Mutating a nanobody against a Phycisphaerae Nudix hydrolase domain protein

The target, a Nudix hydrolase domain-containing protein from unclassified Phycisphaerae: MQTPVREGVVIVVVRDSRFLVIRRAAGILAGGAWCFVGGAIESGESQPAAAAREFHEEIGGRIRPIRKVWESCPSPTLKLHWWLAELNGEALRANPAEVAEFRWCTADEIERLEGLLPGNREFLTLLAQGELTL

The starting binder, a 120-residue nanobody: QVQLQESGGGLVQAGGSLRLSCAASGSISSLETIDWDRQAPGKQRELVATILRDGATYYADSVKGRFTISRDNAKNTVYLQMNSLKPEDTAVYYCNALELDKHATYGLYWGQGTQVTVSS

Folding the sequences together gives this model.
């Protein structure tokens, strides 16, 4: 079967053993849910370029993408590329149309968040099991 | 949030036909993909047919030429017409859908499945 695969990036920013997570704005898909920052890859765009662009659009800061740490396939037609990145800018500013708030959380704190998106929970489980390395 | 409910399964003789329906609780016109999967006892779930938002369709080699996926946006329903059925088509058939936005946030929706049994 030769269906087209849609592709996106998920950005894993780590600082002082904490991850940056966002609560999604109310007016978008899965509004109010918690997740890592992510975005669709645009035509002709590399994965690290998509990560940097999407992070800046949603949270206002700049990141340096380091490496891909995981690929998830939530469906046969969707692939997500998970990128480790470090924060490289000064200030973060949530785009209120897309992000209601952001928070620096340990993995345990994220697992206890109400409304965490399922793929994000899977990432943390694999990380805790040693199946993924940051 | 979209809820999906399959119907139309049953027992049919080899060589026969069935039409499965997947009724959605909301609009299906914006869903990125709508799929039919199947799972036979002791086997892994396999993708059978896909219809994209733009109407393009795709089929597994094992069903190509025998199965047709289609949709009726006015009725919020997706169909799987299954012709020339074989005992190997015996499985639970699941309707599922992907909703996808520009932020790569997604929704996955699954029906509960409908049993298709093809006797020899």
């Amino acid at each position: 079967m030769q269906t087209p695969v849609r592709e996106g990036v998920v950005i894993v920013v780590v600082r002082d053993s904490r991850f940056l997570v966002i609560r999604r704005a109310a007016g978008i898909l899965a509004g109010g849910a918690w997740c890592f920052v992510g975005g669709a890859i645009e035509s002709g765009e590399s994965q690290p370029a998509a990560a940097a662009r999407e992070f800046h659009e949603e949270i206002g800061g700049r990141i340096r993408p380091i490496r891909k740490v995981w690929e998830s396939c939530p469906s046969p037609t969707l692939k997500l590329h998970w990128w480790l990145a470090e924060l490289n800018g000064e200030a973060l500013r949530a785009n209120p149309a897309e992000v209601a708030e952001f928070r620096w959380c340990t993995a345990d704190e994220i697992e206890r968040l109400e409304g965490l998106l399922p793929g994000n929970r899977e990432f943390l489980t694999l990380l805790a099991q040693g199946e993924l390395t940051l | 949030q979209v809820q999906l409910q399959e119907s139309g399964g049953g027992l049919v003789q080899a060589g026969g036909s069935l039409r499965l329906s997947c009724a959605a609780s909301g609009s299906i016109s914006s869903l990125e993909t709508i799929d039919w999967d199947r799972q036979a006892p002791g086997k892994q779930r396999e993708l059978v047919a896909t219809i994209l938002r733009d109407g393009a369709t795709y089929y597994a080699d094992s069903v190509k030429g025998r199965f047709t996926i289609s949709r009726d946006n006015a009725k919020n329903t997706v169909y799987l017409q299954m012709n020339s059925l074989k005992p190997e088509d015996t499985a639970v058939y699941y309707c599922n859908a992907l909703e996808l936005d520009k932020h790569a946030t997604y929704g996955l929706y699954w029906g509960q499945g409908t049993q298709v049994t093809v006797s020899s």

The site took in the target's N-terminal stretch from M1 to G8, strand residues R24, G38 to A40, L78 and L80, loops bearing L29, P74 to T77 and E98, and the helical residues E58 and G119. The nanobody met it mainly through CDR3, with help from CDR1, CDR2 and framework residue L47. Numbering is sequential along each chain and follows no antibody scheme.

All structures and binding effects here were computed, and none was measured. Each variant was made from, and compared with, the best design so far, called the template.

Y59D with D101H weakened predicted binding. In the template, CDR2's Y59 only grazed target M1, while CDR3's D101 formed a salt bridge with target R24 and lay against L29. The variant could not be placed reliably. Losing the charge opposite R24 is a plausible cause, but the two mutations were not separated.

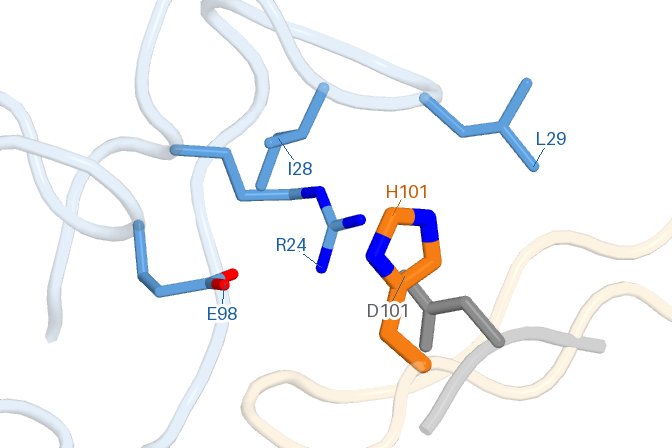
D101H near target R24, I28, L29 and E98, with the old side chain gray, the new one orange and target residues blue. Here and below, any dashes link polar atoms that lie close in one sampled model; the text goes by what most predictions agree on, which may be fewer bonds.

Y106V likely made the nanobody a much looser binder, by prediction. This CDR3 tyrosine had rested on target P74, L78 and L80 and hydrogen-bonded to the backbone of G119. No dependable pose emerged with valine, which is presumably too short to span that hydrophobic patch and has no hydroxyl to offer.

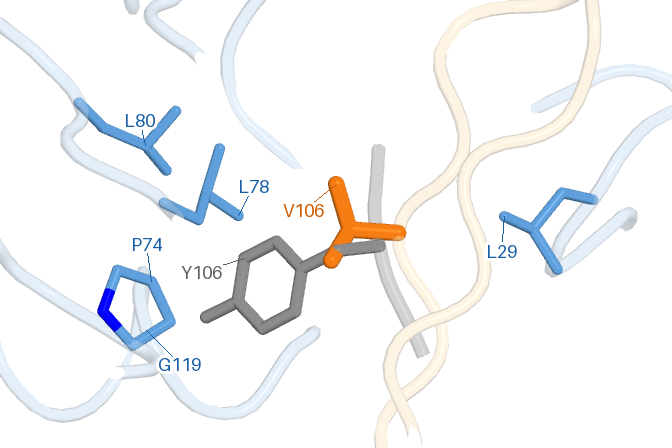
Y106V laid onto the template's pose, with target P74, L78, L80 and G119.

T105S was worth a look, because it impaired modelled binding. In CDR3, T105 had hydrogen-bonded to target R24 and leaned on R24 and L29, whereas serine only brushed these and I28. The pose shifted, bringing binder W110 onto target P118 but costing the binder its L100 contact with L78, its D101 salt bridge to R24 and its K102 backbone hydrogen bond to A40. Threonine's methyl group may help hold the loop in register.

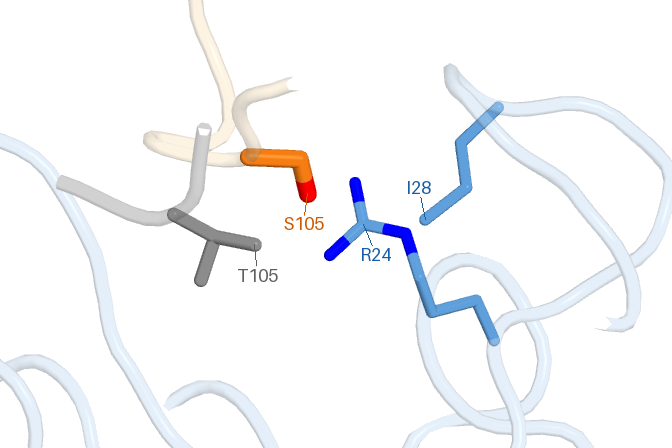
T105S beside target R24 and I28, with the old binder laid onto the new pose.

The K102Y variant gave a large loss of predicted affinity. K102, in CDR3, had made a backbone-to-backbone hydrogen bond with target A40, and the tyrosine variant had no trustworthy placement. A tyrosine can make the same backbone bond, so that contact does not explain the loss. The missing positive charge near target E98 may have mattered.

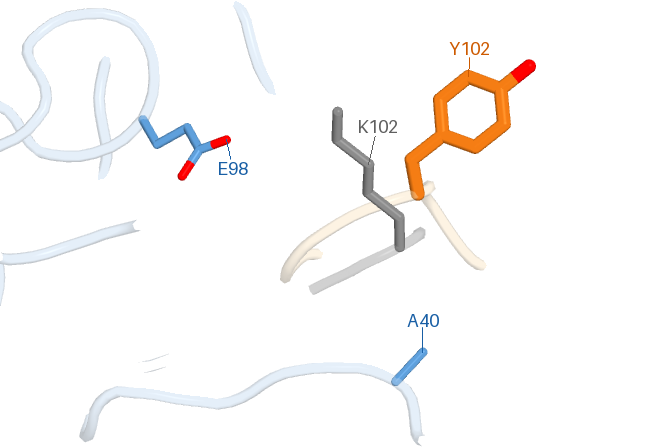
K102Y laid onto the template's pose, with target A40 and E98.

With T33S, binding to the target dropped in the model. This CDR1 threonine had both hydrogen-bonded to target T77 and nestled against it. Serine kept the hydrogen bond but gave up the close packing, which suggests that nonpolar contact was the more useful part.

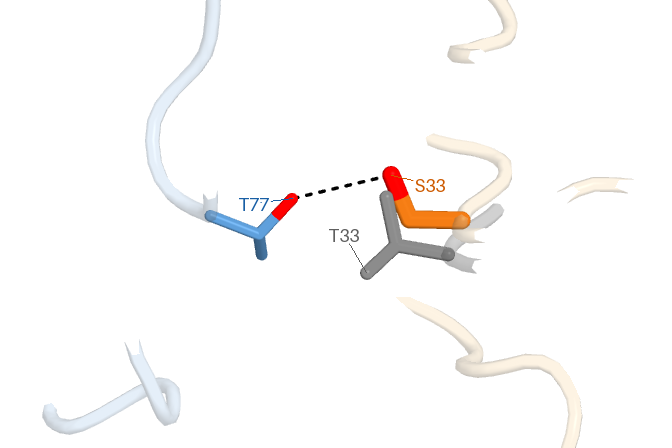
T33S beside target T77.

T105D sharply weakened predicted binding. Threonine's hydrogen bond to target R24 and its contacts with R24 and L29 gave way to an uncertain pose. An acid beside an arginine looks attractive, but binder D101 already paired with R24. Aspartate also lacks the methyl group, as serine does, and its charge probably suited the neighborhood of target L29 poorly.

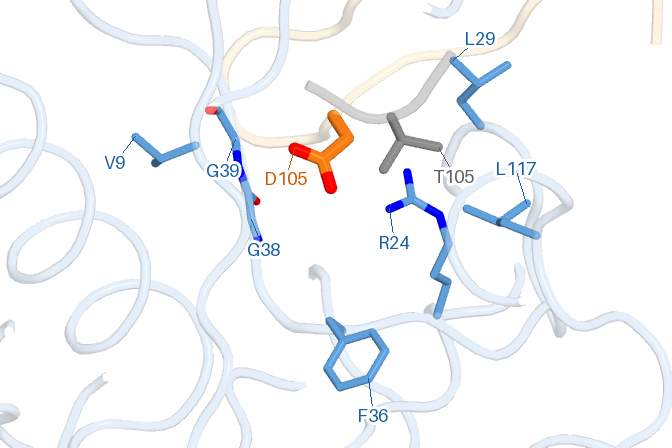
T105D among target R24, L29, F36, G38, G39 and L117.

L108E likely made the binder much looser than the template, as computed. L108, late in CDR3, had covered target P74, and the glutamate variant found no convincing position. A proline ring offers a carboxylate nothing to pair with, so a nonpolar contact was probably traded for the cost of shielding a charge from water.

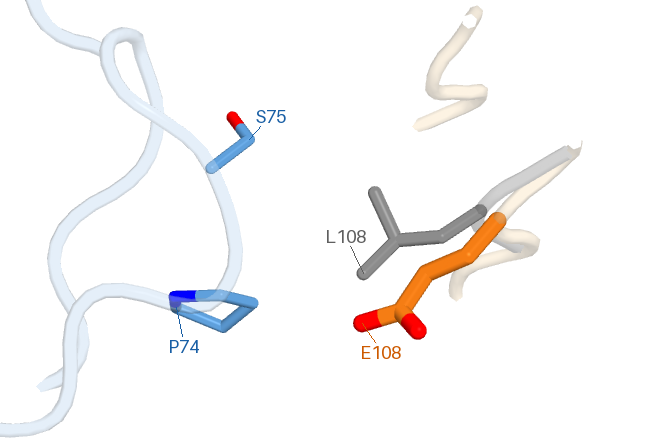
L108E laid onto the template's pose, with target P74 and S75.

H103R merited a look, because it severely impaired predicted binding. This CDR3 histidine had hydrogen-bonded to target E58 and E98, lain against E98 and paired its backbone with that of G39. Arginine might seem a natural partner for glutamates, yet it yielded no reliable complex. Fit apparently mattered more than charge, with the compact imidazole reaching both acids while the backbone stayed beside G39.

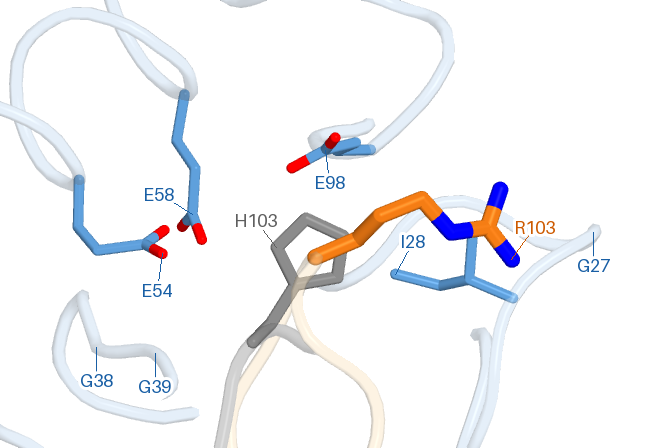
H103R among target G38, G39, E54, E58 and E98.

The variant combining E32N and E99V showed a large loss of predicted affinity. E32 in CDR1 had lain along target R6 in a salt bridge, and E99 in CDR3 had rested on target L29. The new pose was unresolved. Asparagine cannot keep the ion pair, and branched valine may disturb the loop, but either or both could be responsible.

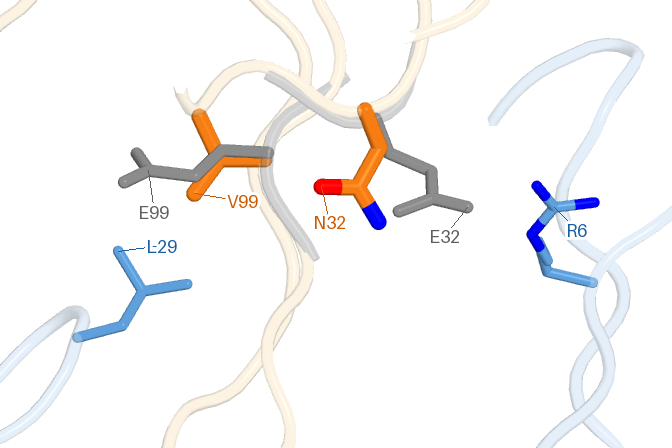
E99V and E32N laid onto the template's pose, with target R6 and L29.

When T33Y and L108T were tried together, modelled binding fell steeply. The template's contacts here were T33 with target T77 and L108 with target P74, and the variant could not be docked with any certainty. Tyrosine may be too bulky beside T77, and threonine too small and polar to cover the proline, though their effects cannot be told apart.

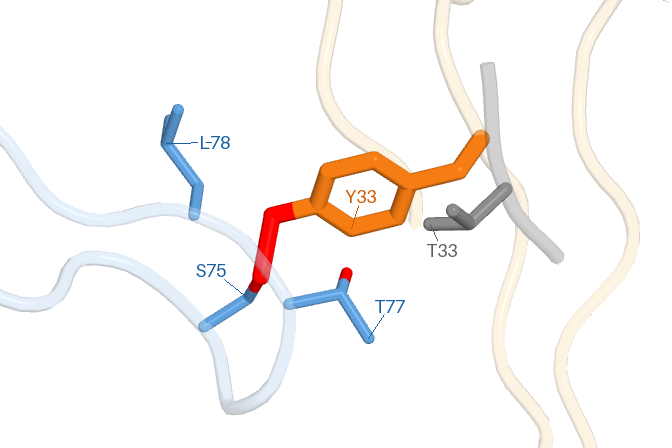
T33Y beside target S75, T77 and L78.

Y106D greatly weakened predicted binding. It removed the ring that lay over target P74, L78 and L80, along with the hydroxyl directed at G119, and left no credible pose. Since hydrophobic valine and charged aspartate both fared badly, the position seems to need tyrosine's reach and broad surface.

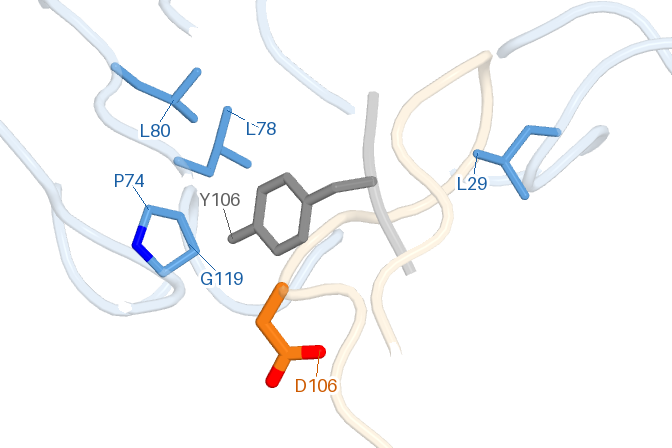
Y106D laid onto the template's pose, with target P74, L78, L80 and G119.

Y58F with L98I likely made a much looser binder, according to the prediction. CDR2's Y58 had lain along target M1 to P4, and CDR3's L98 had touched target L78. Both mutations are conservative, one removing a hydroxyl and the other moving a branch point, yet the placement became unreliable. The contacts do not explain so large an effect or show which mutation caused it.

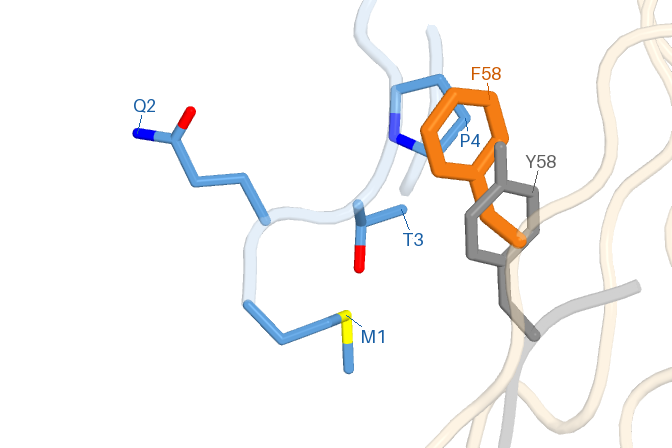
Y58F beside target M1, Q2, T3 and P4.

H103Y was of interest because it impaired computed binding, though less severely than arginine had. Again there was no secure pose to compare with histidine's bonds to target G39, E58 and E98. Tyrosine keeps a flat ring but carries its only polar group farther out, so it probably could not serve both glutamates.

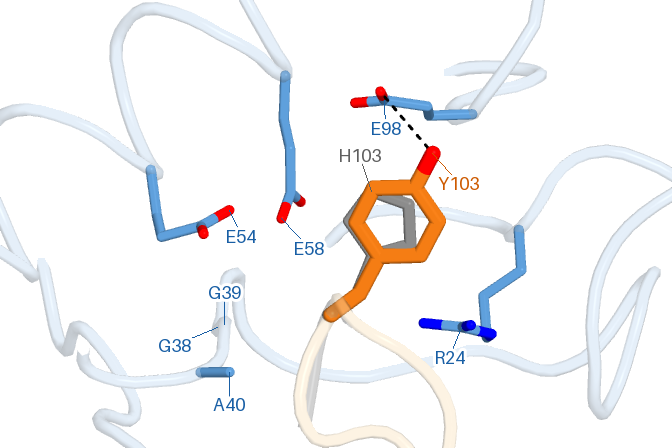
H103Y among target G39, A40, E54, E58 and E98.

The Y59L variant left predicted affinity about level. The tyrosine had only skimmed target M1, and leucine made no lasting contact with the target, as fits a position at the rim of the interface. The starting design remained the template.

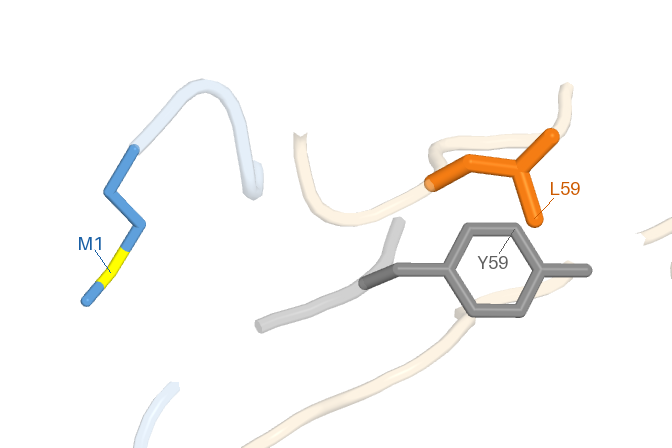
Y59L near target M1.

With A104F, binding to the target rose in the model. This CDR3 alanine had touched only target G39. Phenylalanine kept that contact and reached R6, E7, G8, A40, L78 and L80, apparently filling a hollow over the strands, where glycines leave room and leucines supply a nonpolar wall. Binder K102 lost its backbone hydrogen bond to A40, but the added packing seems to have outweighed that. This variant became the template.

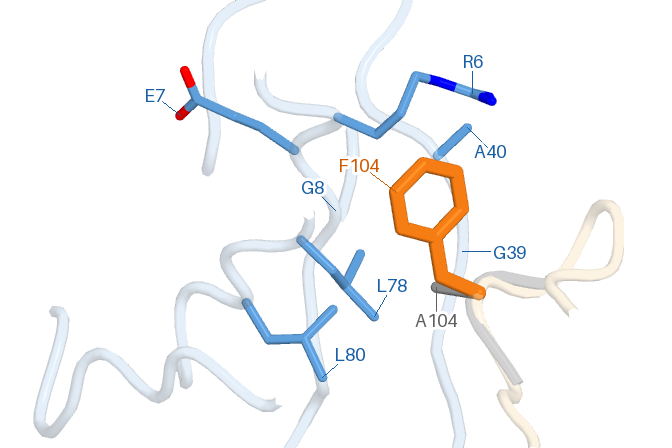
A104F among target R6, E7, G8, G39, A40, L78 and L80.

G107L greatly improved predicted binding. The CDR3 glycine had scarcely reached target L29, whereas leucine settled against it, while binder T105 lost its own contact with L29. Pairing the leucines probably buried exposed nonpolar surface, and replacing glycine may also have stiffened the loop. G107L was carried forward with A104F.

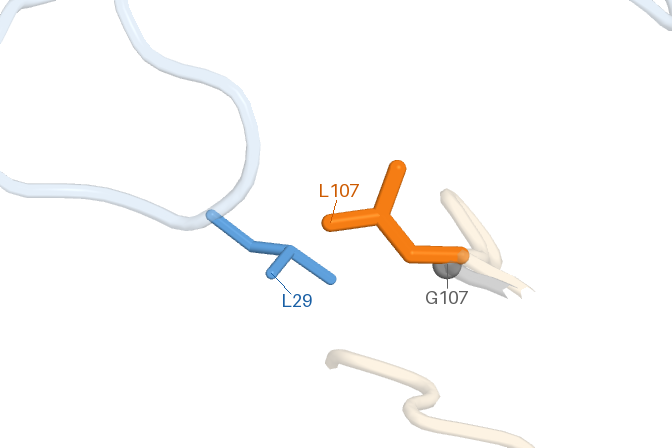
G107L beside target L29.

F104L likely made the binder neither tighter nor looser than the new template, by prediction. Leucine kept the contacts with target R6, E7, A40, L78 and L80 but not those with G8 and G39. Binder E32 also stopped lying closely against R6. The hollow thus appeared to need hydrophobic bulk more than aromaticity, and the template kept F104.

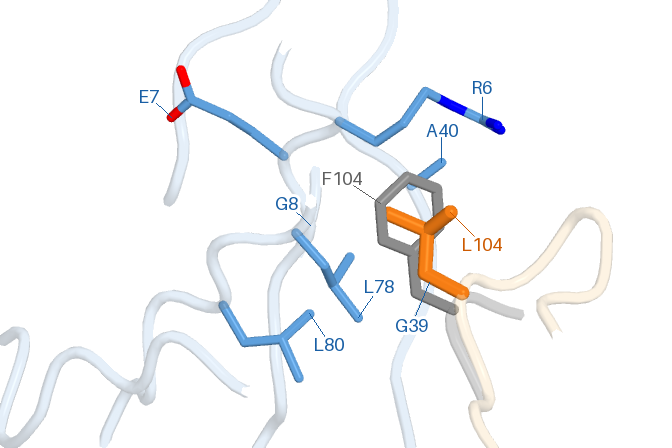
F104L among target R6, E7, G8, G39, A40, L78 and L80.

T33A with Y59V was worth a look, because it improved predicted binding. In this template, T33 rested on target T77 without its earlier hydrogen bond, and alanine kept that contact. V59, like the tyrosine, only grazed target M1. Alanine's packing fits the inference from serine that nonpolar contact counts at position 33, but the nearly unchanged contacts neither explain the gain nor assign it to one mutation. Both were kept.

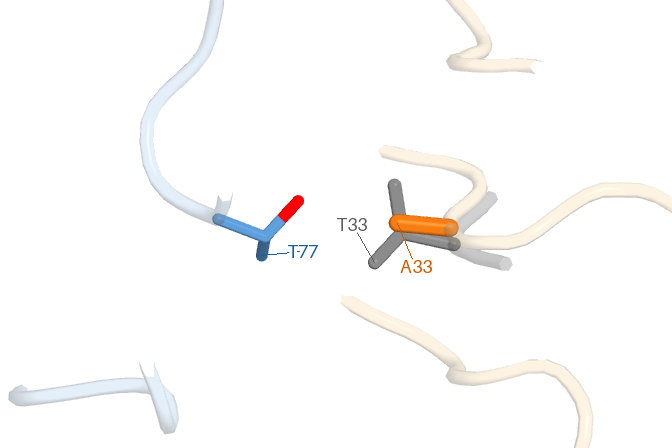
T33A beside target T77.

That variant, carrying T33A, Y59V, A104F and G107L, was the best overall. It was predicted to bind far better than the starting design, with a confidently modelled interface.

Its sequence: QVQLQESGGGLVQAGGSLRLSCAASGSISSLEAIDWDRQAPGKQRELVATILRDGATYVADSVKGRFTISRDNAKNTVYLQMNSLKPEDTAVYYCNALELDKHFTYLLYWGQGTQVTVSS

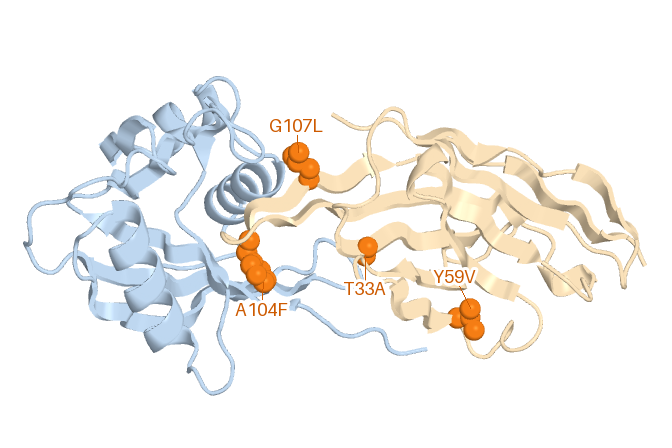
The final complex, with the target pale blue, the binder pale orange and the side chains that differ from the start as orange spheres.

For this target, the predictions favor a CDR3 that combines hydrophobic packing with closely fitted polar groups. The nonpolar side calls for phenylalanine or leucine at binder position 104, over the target's strands, and leucine at 107, against target L29. It also calls for Y106 across target P74, L78 and L80, and L108 on P74. On the polar side, they favor binder H103 between target E58 and E98, T105 at target R24, and K102, which ended in a salt bridge with target E98.

Binder E32 and D101, paired with target R6 and R24, look worth keeping, as do Y58, L98 and E99, although each was changed only alongside another mutation. Position 33 appears to suit a small side chain that can pack against target T77, and position 59 tolerated leucine and valine. The predictions argue against shrinking binder Y106, placing acids at 105, 106 or 108, trimming either threonine to serine, and putting larger residues at 103, even one whose charge looks complementary.